The target is a lipoprotein.

Target sequence: MKKLLVIAALLSLTACSKVSIENYEKISVGMEKAELEKVLGSADSCEEKTLHTNCVWGNESKNITVTLVSDRVTLFSKKGL

Starting binder sequence: NKGEKKKKKKEELKRLIIAAIKLYQAKILKKILDGDDGDDKDEAAQQIKEQMAEIMEKLAEKIEKADEDDLEDFLDFLKKQMKNV

In silico complex, binder last:
């Protein structure tokens, strides 16, 4: 029973901790997607367009949005952090 | 006529896209250079400038091949993103 509660808490913490101001501050221009995902985890969604890719971590009220141009981090913004 | 007007609009879209990204890049560089990182800020700024230049070079190649709808879509996206920063 104690081990089951710890496992549930760890899963919850892992899901929530990636979208944070601390991790946002680690993002830098020129990062490749693999480097970016080491910081933020797998993106919740990515939309690939002809001239850019836009990836989002989080939800509508609390998120990090990163735009890749030429396969490199070029623009990024935060909401609710 | 329509052909000439389309070509002129396409060239204007390309210029606006480049200008928008360069404006964002200038804001990033200003933030790095204004920081109190001591000796490290010049190296950080130089690394970022090199990455920005590579991004812009490859973008220019893609923009040259893109059609007007792709350019309009990208510019509209950039306008929204710059409002959110």
């Amino acid at each position: 029973m104690k081990k089951l509660l710890v496992i549930a808490a760890l899963l919850s913490l892992t899901a929530c901790s990636k979208v944070s101001i601390e991790n946002y501050e680690k993002i830098s221009v020129g990062m490749e997607k693999a480097e970016l995902e080491k910081v933020l985890g797998s993106a919740d969604s990515c939309e690939e367009k002809t001239l850019h890719t836009n990836c989002v971590w989080g939800n509508e009220s609390k998120n990090i949005t990163v735009t890749l141009v030429s396969d490199r981090v070029t623009l990024f913004s935060k909401k609710g952090l | 006529n329509k052909g000439e007007k389309k070509k002129k609009k396409k060239e204007e879209l390309k210029r606006l896209i480049i200008a928008a990204i360069k404006l964002y890049q200038a804001k990033i560089l200003k933030k790095i250079l204004d920081g109190d990182d001591g000796d490290d800020k010049d190296e950080a700024a130089q690394q970022i400038k090199e990455q920005m230049a590579e991004i812009m070079e490859k973008l220019a190649e893609k923009i040259e091949k893109a059609d007007e709808d792709d350019l309009e879509d990208f510019l509209d996206f950039l306008k929204k993103q710059m409002k959110n920063v």

All structures and binding effects described here were computed, not measured, and would need confirming by experiment.

## Step 1: F74Y

The first swap was F74Y. Of the two, the parent (the best design so far) and this variant, the parent was predicted to be the far better binder. F74, in the binder's third helix, lay against target L51, H52 and V69. With tyrosine there, no reliable model of the complex emerged, so no new contacts could be read. Tyrosine adds only a hydroxyl, which suggests that this largely nonpolar site lacked either the room or a hydrogen-bond partner for it.

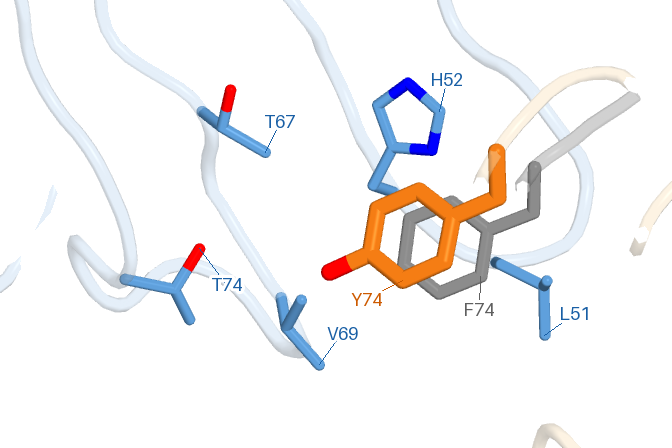
F74Y beside target L51, H52, T67, V69 and T74, with the old side chain in gray, the new one in orange and target residues in blue. Only one of the repeated predictions is pictured each time, with dashes for its possible hydrogen bonds; some don't hold up in repeat predictions, and the text doesn't count them.

## Step 2: L71F

For binding to the target, L71F was computed to be unfavorable. Binder L71, also in helix 3, only grazed target L51, whereas phenylalanine rested firmly against it. The fuller contact did not explain the loss, though a rigid ring may have been awkward to accommodate. The parent was kept.

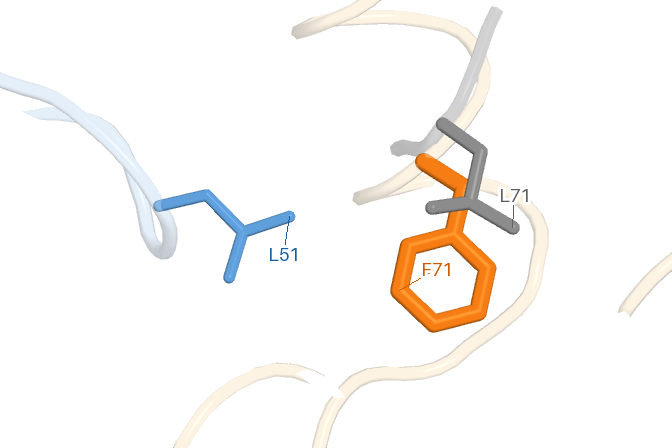
L71F next to target L51.

## Step 3: F77L

Against the parent, the F77L variant roughly tied on predicted affinity. Leucine covered the same target residues as the helix 3 phenylalanine: H52, N54 and T67. Elsewhere, binder Q51, M52 and L78 gained contacts, while L59 lost a backbone hydrogen bond to target S70. An aromatic ring seemed unnecessary here, but the swap offered no advantage and was not kept.

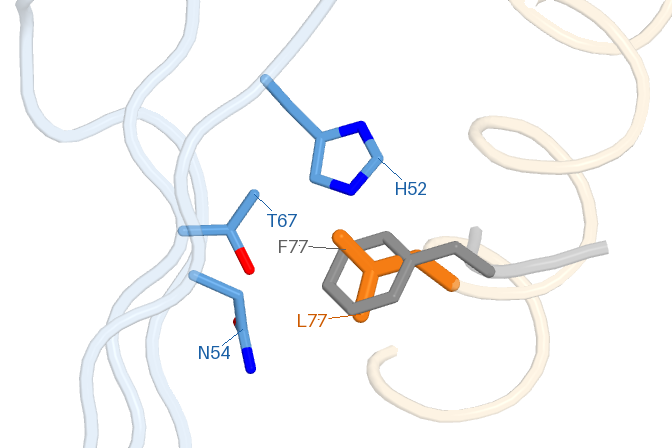
F77L facing target H52, N54 and T67.

## Step 4: I55Y

Next came I55Y, and the parent was expected to bind far better than the variant. Binder I55, in helix 2, sat against target V69 and R72 and made a backbone hydrogen bond to S70. Tyrosine still reached R72 and both touched and hydrogen-bonded to target T74, but it gave up V69 and S70. Binder L59 also lost its bond to S70. The long ring probably disturbed the close seating of helix 2, a cost that the new hydrogen bond did not repay.

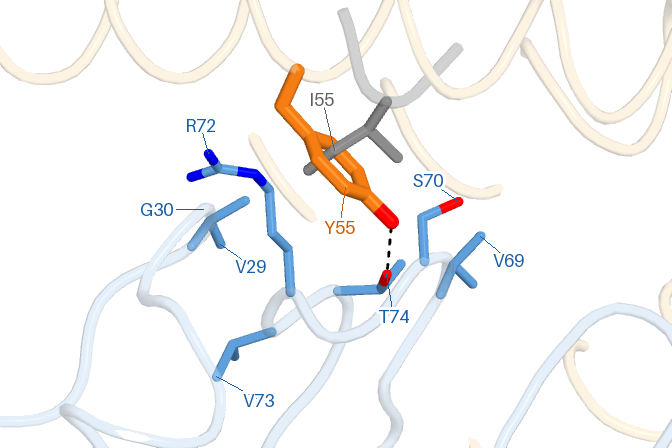
I55Y among target V29, G30, V69, S70, R72, V73 and T74.

## Step 5: F74L

The modelled effect of F74L on binding was strongly unfavorable. Leucine retained target L51 and H52 but no longer reached V69. In addition, binder D73 lost its salt bridge to target K49, and binder K58 came close to the similarly charged target R72. Taken with step 1, this suggested that position 74 required a particular size and shape, and that being hydrophobic was not enough.

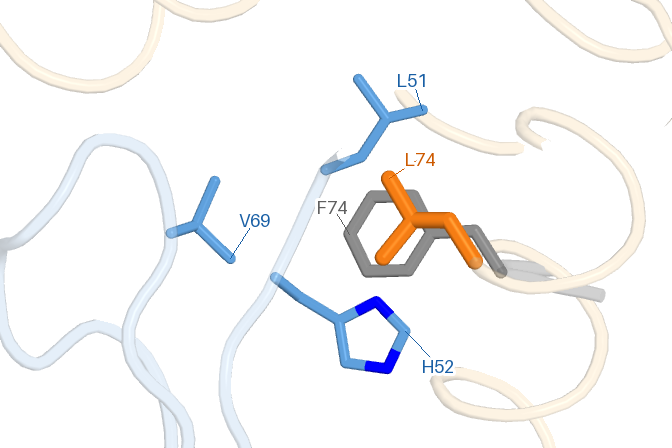
F74L with target L51, H52 and V69.

## Step 6: L71V and L78M

Against the parent, the variant carrying L71V and L78M won on predicted affinity, and it became the new parent. Both helix 3 leucines had made only glancing contacts. Now V71 settled against target L51 and M78 against target L75. Binder L59 and I63 also closed onto L51, and M52 onto target T74, although the salt bridge from binder D73 to target K49 disappeared.

A compact valine and a long, flexible methionine may together have let the helices fit these nonpolar residues more closely. Neither swap was tested alone, so the gain belonged to the pair.

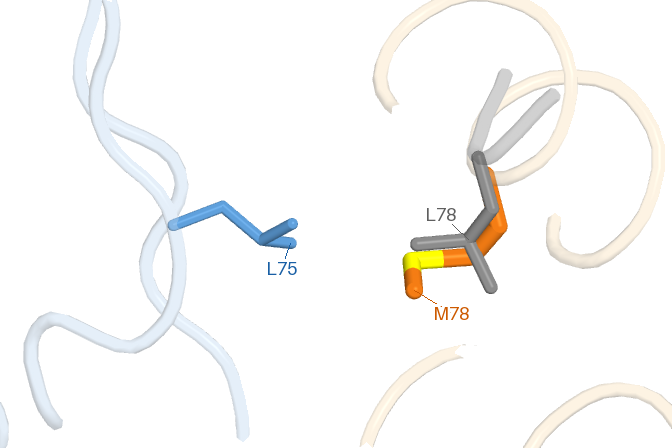
L78M beside target L75.

## Step 7: F74Q and V85S

When F74Q and V85S were combined, the parent was by far the better binder in the predictions. F74 had covered target L51, H52 and V69, while V85, at the binder's C-terminus, had brushed target F76 and S77. The variant could not be placed on the target with confidence. The two effects could not be separated, but a poor fit for polar glutamine would agree with the earlier sensitivity of position 74.

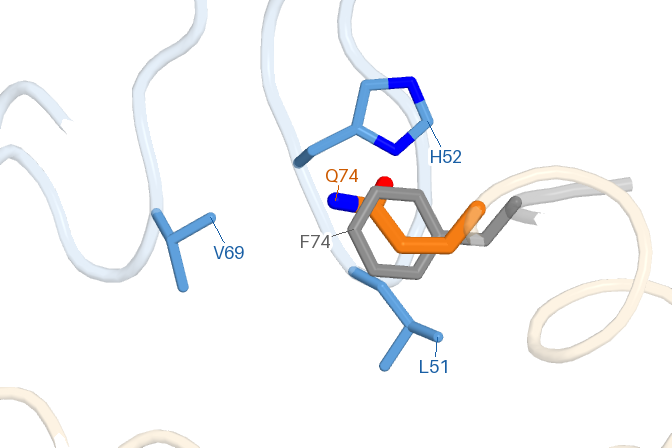
F74Q near target L51, H52 and V69.

## Step 8: I28L

I28L was predicted to be favorable for binding and was carried into the parent. In helix 1, I28 had only a light contact with target V29. Leucine skimmed both V29 and F76, and binder I55 gained a contact with target T74. Leucine branches farther from the backbone than isoleucine and suits helices better, so it may have eased the fit at this nonpolar edge. Such small contact changes left the reason uncertain.

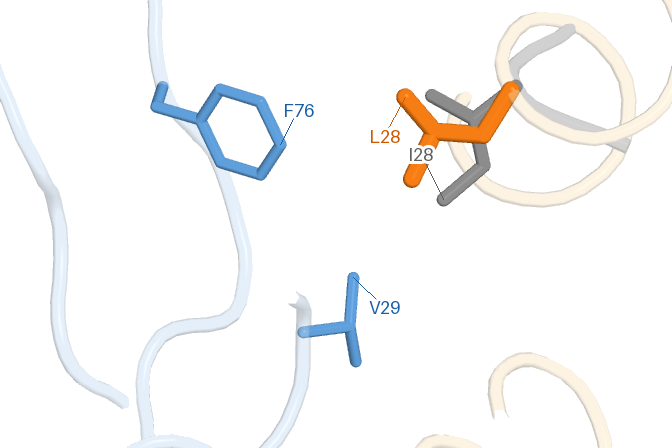
I28L near target V29 and F76.

## Step 9: Y24N

The Y24N variant lost heavily to the parent on computed affinity. Y24, in helix 1, lay across target T74 and L75 and hydrogen-bonded to the backbone of F76. Asparagine kept that bond and touched L75 and F76, but left T74. Binder M52 and I55 also lost target T74, and M52 lost target V29, which binder I21 and Q25 now contacted. Since the hydrogen bond survived, the tyrosine's value probably lay in its broad ring and the packing it supported nearby.

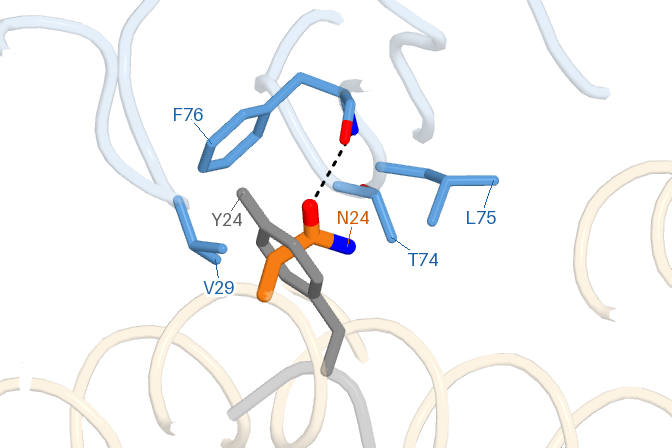
Y24N with target V29, T74, L75 and F76, the old binder superimposed on the new pose.

## Step 10: V85Q

Between the parent and the V85Q variant, neither was predicted to be the clearly better binder. The terminal valine's faint contact with target F76 and S77 vanished with glutamine, and binder Y24 slipped off target T74. Chain ends are often mobile, and this one appeared to contribute little. The parent stood.

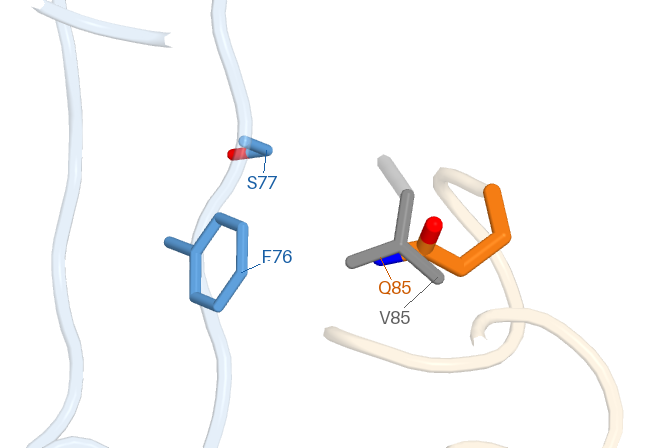
V85Q near target F76 and S77.

## Step 11: E57A and V85Q

Together, E57A and V85Q had essentially no effect on modelled binding. Position 57, in helix 2, made no lasting contact with the target as either glutamate or alanine. This time Q85 brushed target F76 and S77 as valine had, and binder Y24 again lost target T74. Both positions seemed peripheral, and neither swap was retained.

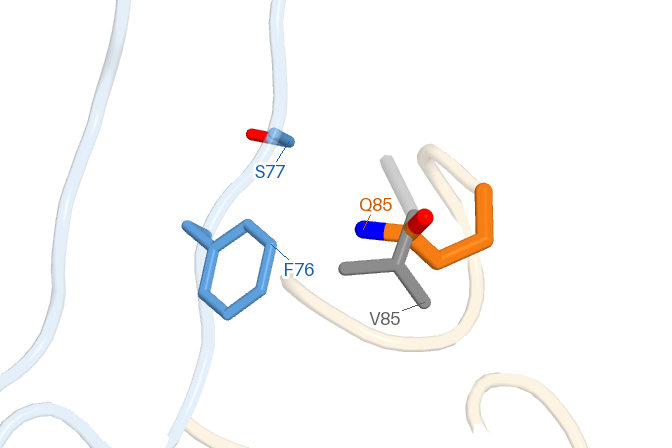
V85Q alongside target F76 and S77.

## Step 12: L29V and I63M

With L29V and I63M, the variant about matched the parent in expected affinity. Binder position 29, in helix 1, stayed clear of the target before and after. At position 63, in helix 2, methionine took over isoleucine's contact with target L51, while binder V71 lost its own. Either nonpolar side chain apparently served at 63, and the parent was unchanged.

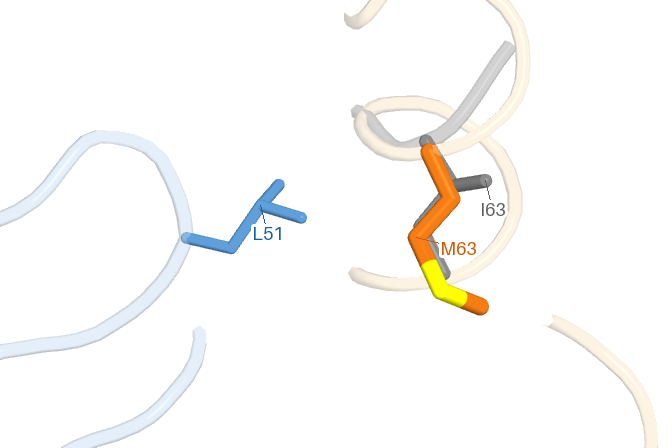
I63M against target L51.

## Step 13: E12R

For E12R, the predictions favored neither the variant nor the parent. Neither glutamate nor arginine at this helix 1 position engaged the target. Reversing a charge so far from the interface evidently mattered little, and the swap was dropped.

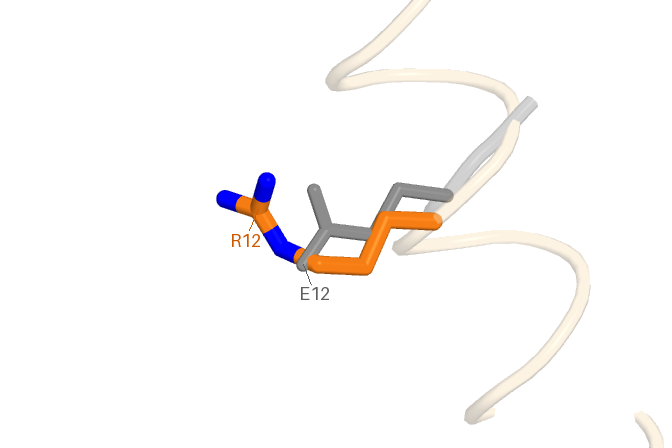
E12R, with no target residue close enough to be drawn.

## Step 14: F74T and F77H

The pairing of F74T and F77H was computed to be highly unfavorable. Threonine at binder position 74 touched target L51 and H52 and hydrogen-bonded to H52, but fell short of V69. Histidine at 77 kept the phenylalanine's contacts and added hydrogen bonds to target N54 and T67. Farther away, binder Q51 lost target V29 and G30.

The new polar bonds thus failed to rescue the variant. The loss of V69 echoed F74L, although this step alone could not apportion the cost between the swaps.

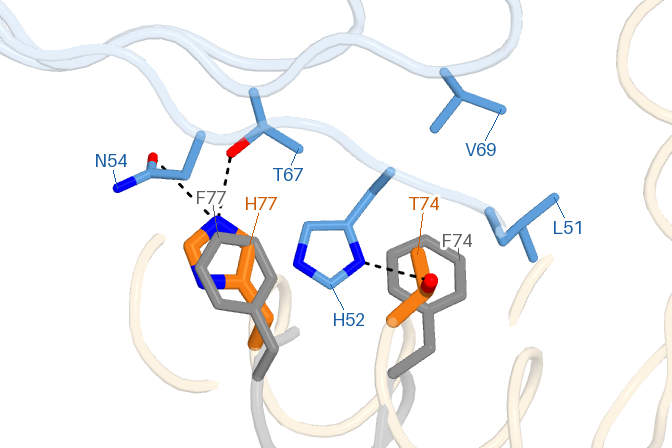
F74T and F77H with target L51, H52, N54, T67 and V69.

## Step 15: K58T and M78V

Against the parent, the variant with K58T and M78V lost on predicted affinity. In helix 2, threonine removed the positive charge that K58 held near target R72 and made contact with target S70. The short valine at 78, however, could not reach target L75 as methionine had, and binder Y24 and I55 both lost target T74. Lost packing may have outweighed any relief of charge repulsion, but neither swap was isolated.

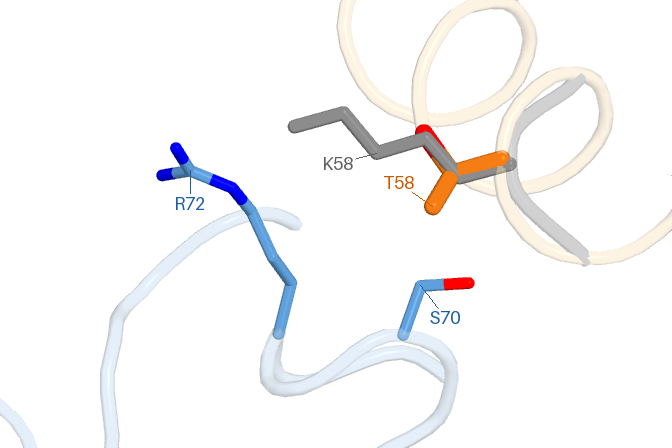
K58T beside target S70 and R72.

## Step 16: E57A and F77H

With E57A and F77H, neither the variant nor the parent emerged as the better predicted binder, so the parent stayed. Position 57 remained off the interface. H77 touched target H52 and N54 and hydrogen-bonded to T67. Binder Q81 gained hydrogen bonds to target T67, S77 and the backbone of T65, while binder I55 and L59 lost their backbone bonds to target S70. These changes may have offset each other. Because histidine was tolerated here, F74T became the likelier cause of the loss in step 14.

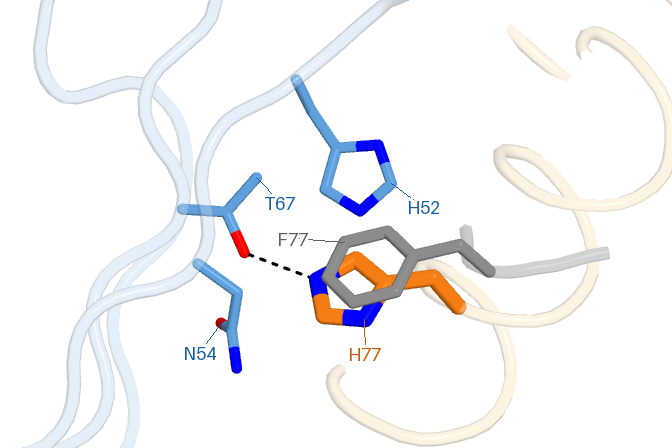
F77H facing target H52, N54 and T67.

## The final design

The best design overall was the parent formed in step 8, carrying I28L, L71V and L78M. It was predicted to bind far better than the starting binder, and its interface was modelled with confidence.

Final binder sequence: NKGEKKKKKKEELKRLIIAAIKLYQAKLLKKILDGDDGDDKDEAAQQIKEQMAEIMEKLAEKIEKADEDDVEDFLDFMKKQMKNV

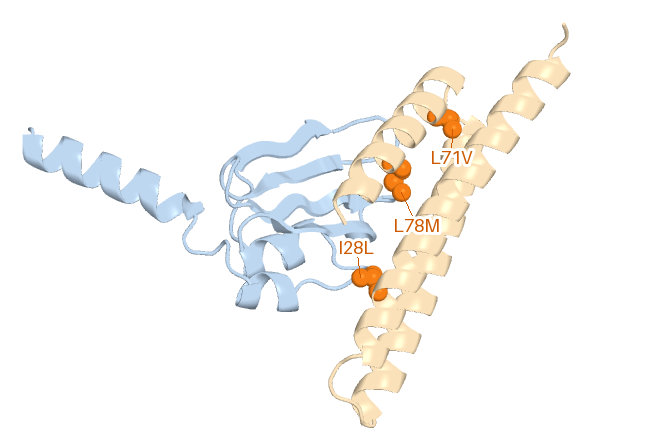
The final complex, with the target in pale blue, the binder in pale orange and the side chains changed from the start as orange spheres.

For this target, the predictions favored closely fitted nonpolar side chains at a few binder positions. They favored phenylalanine at 74, spanning target L51, H52 and V69; every variant that replaced it fared far worse. They preferred tyrosine to asparagine at 24, over target T74 and L75, and isoleucine to tyrosine at 55, beside target V69, S70 and R72. Around these, they favored leucine at 28 and the pairing of a small valine at 71 with a methionine at 78 long enough to reach target L75.

Binder position 77 accepted phenylalanine, leucine or histidine, position 63 accepted isoleucine or methionine, and the swaps at 12, 29 and 57, like glutamine at 85, made little difference. The predictions argued against bulky rings at 55 and 71, against shrinking 24 or 74, and against trading well-fitted nonpolar contacts for extra hydrogen bonds.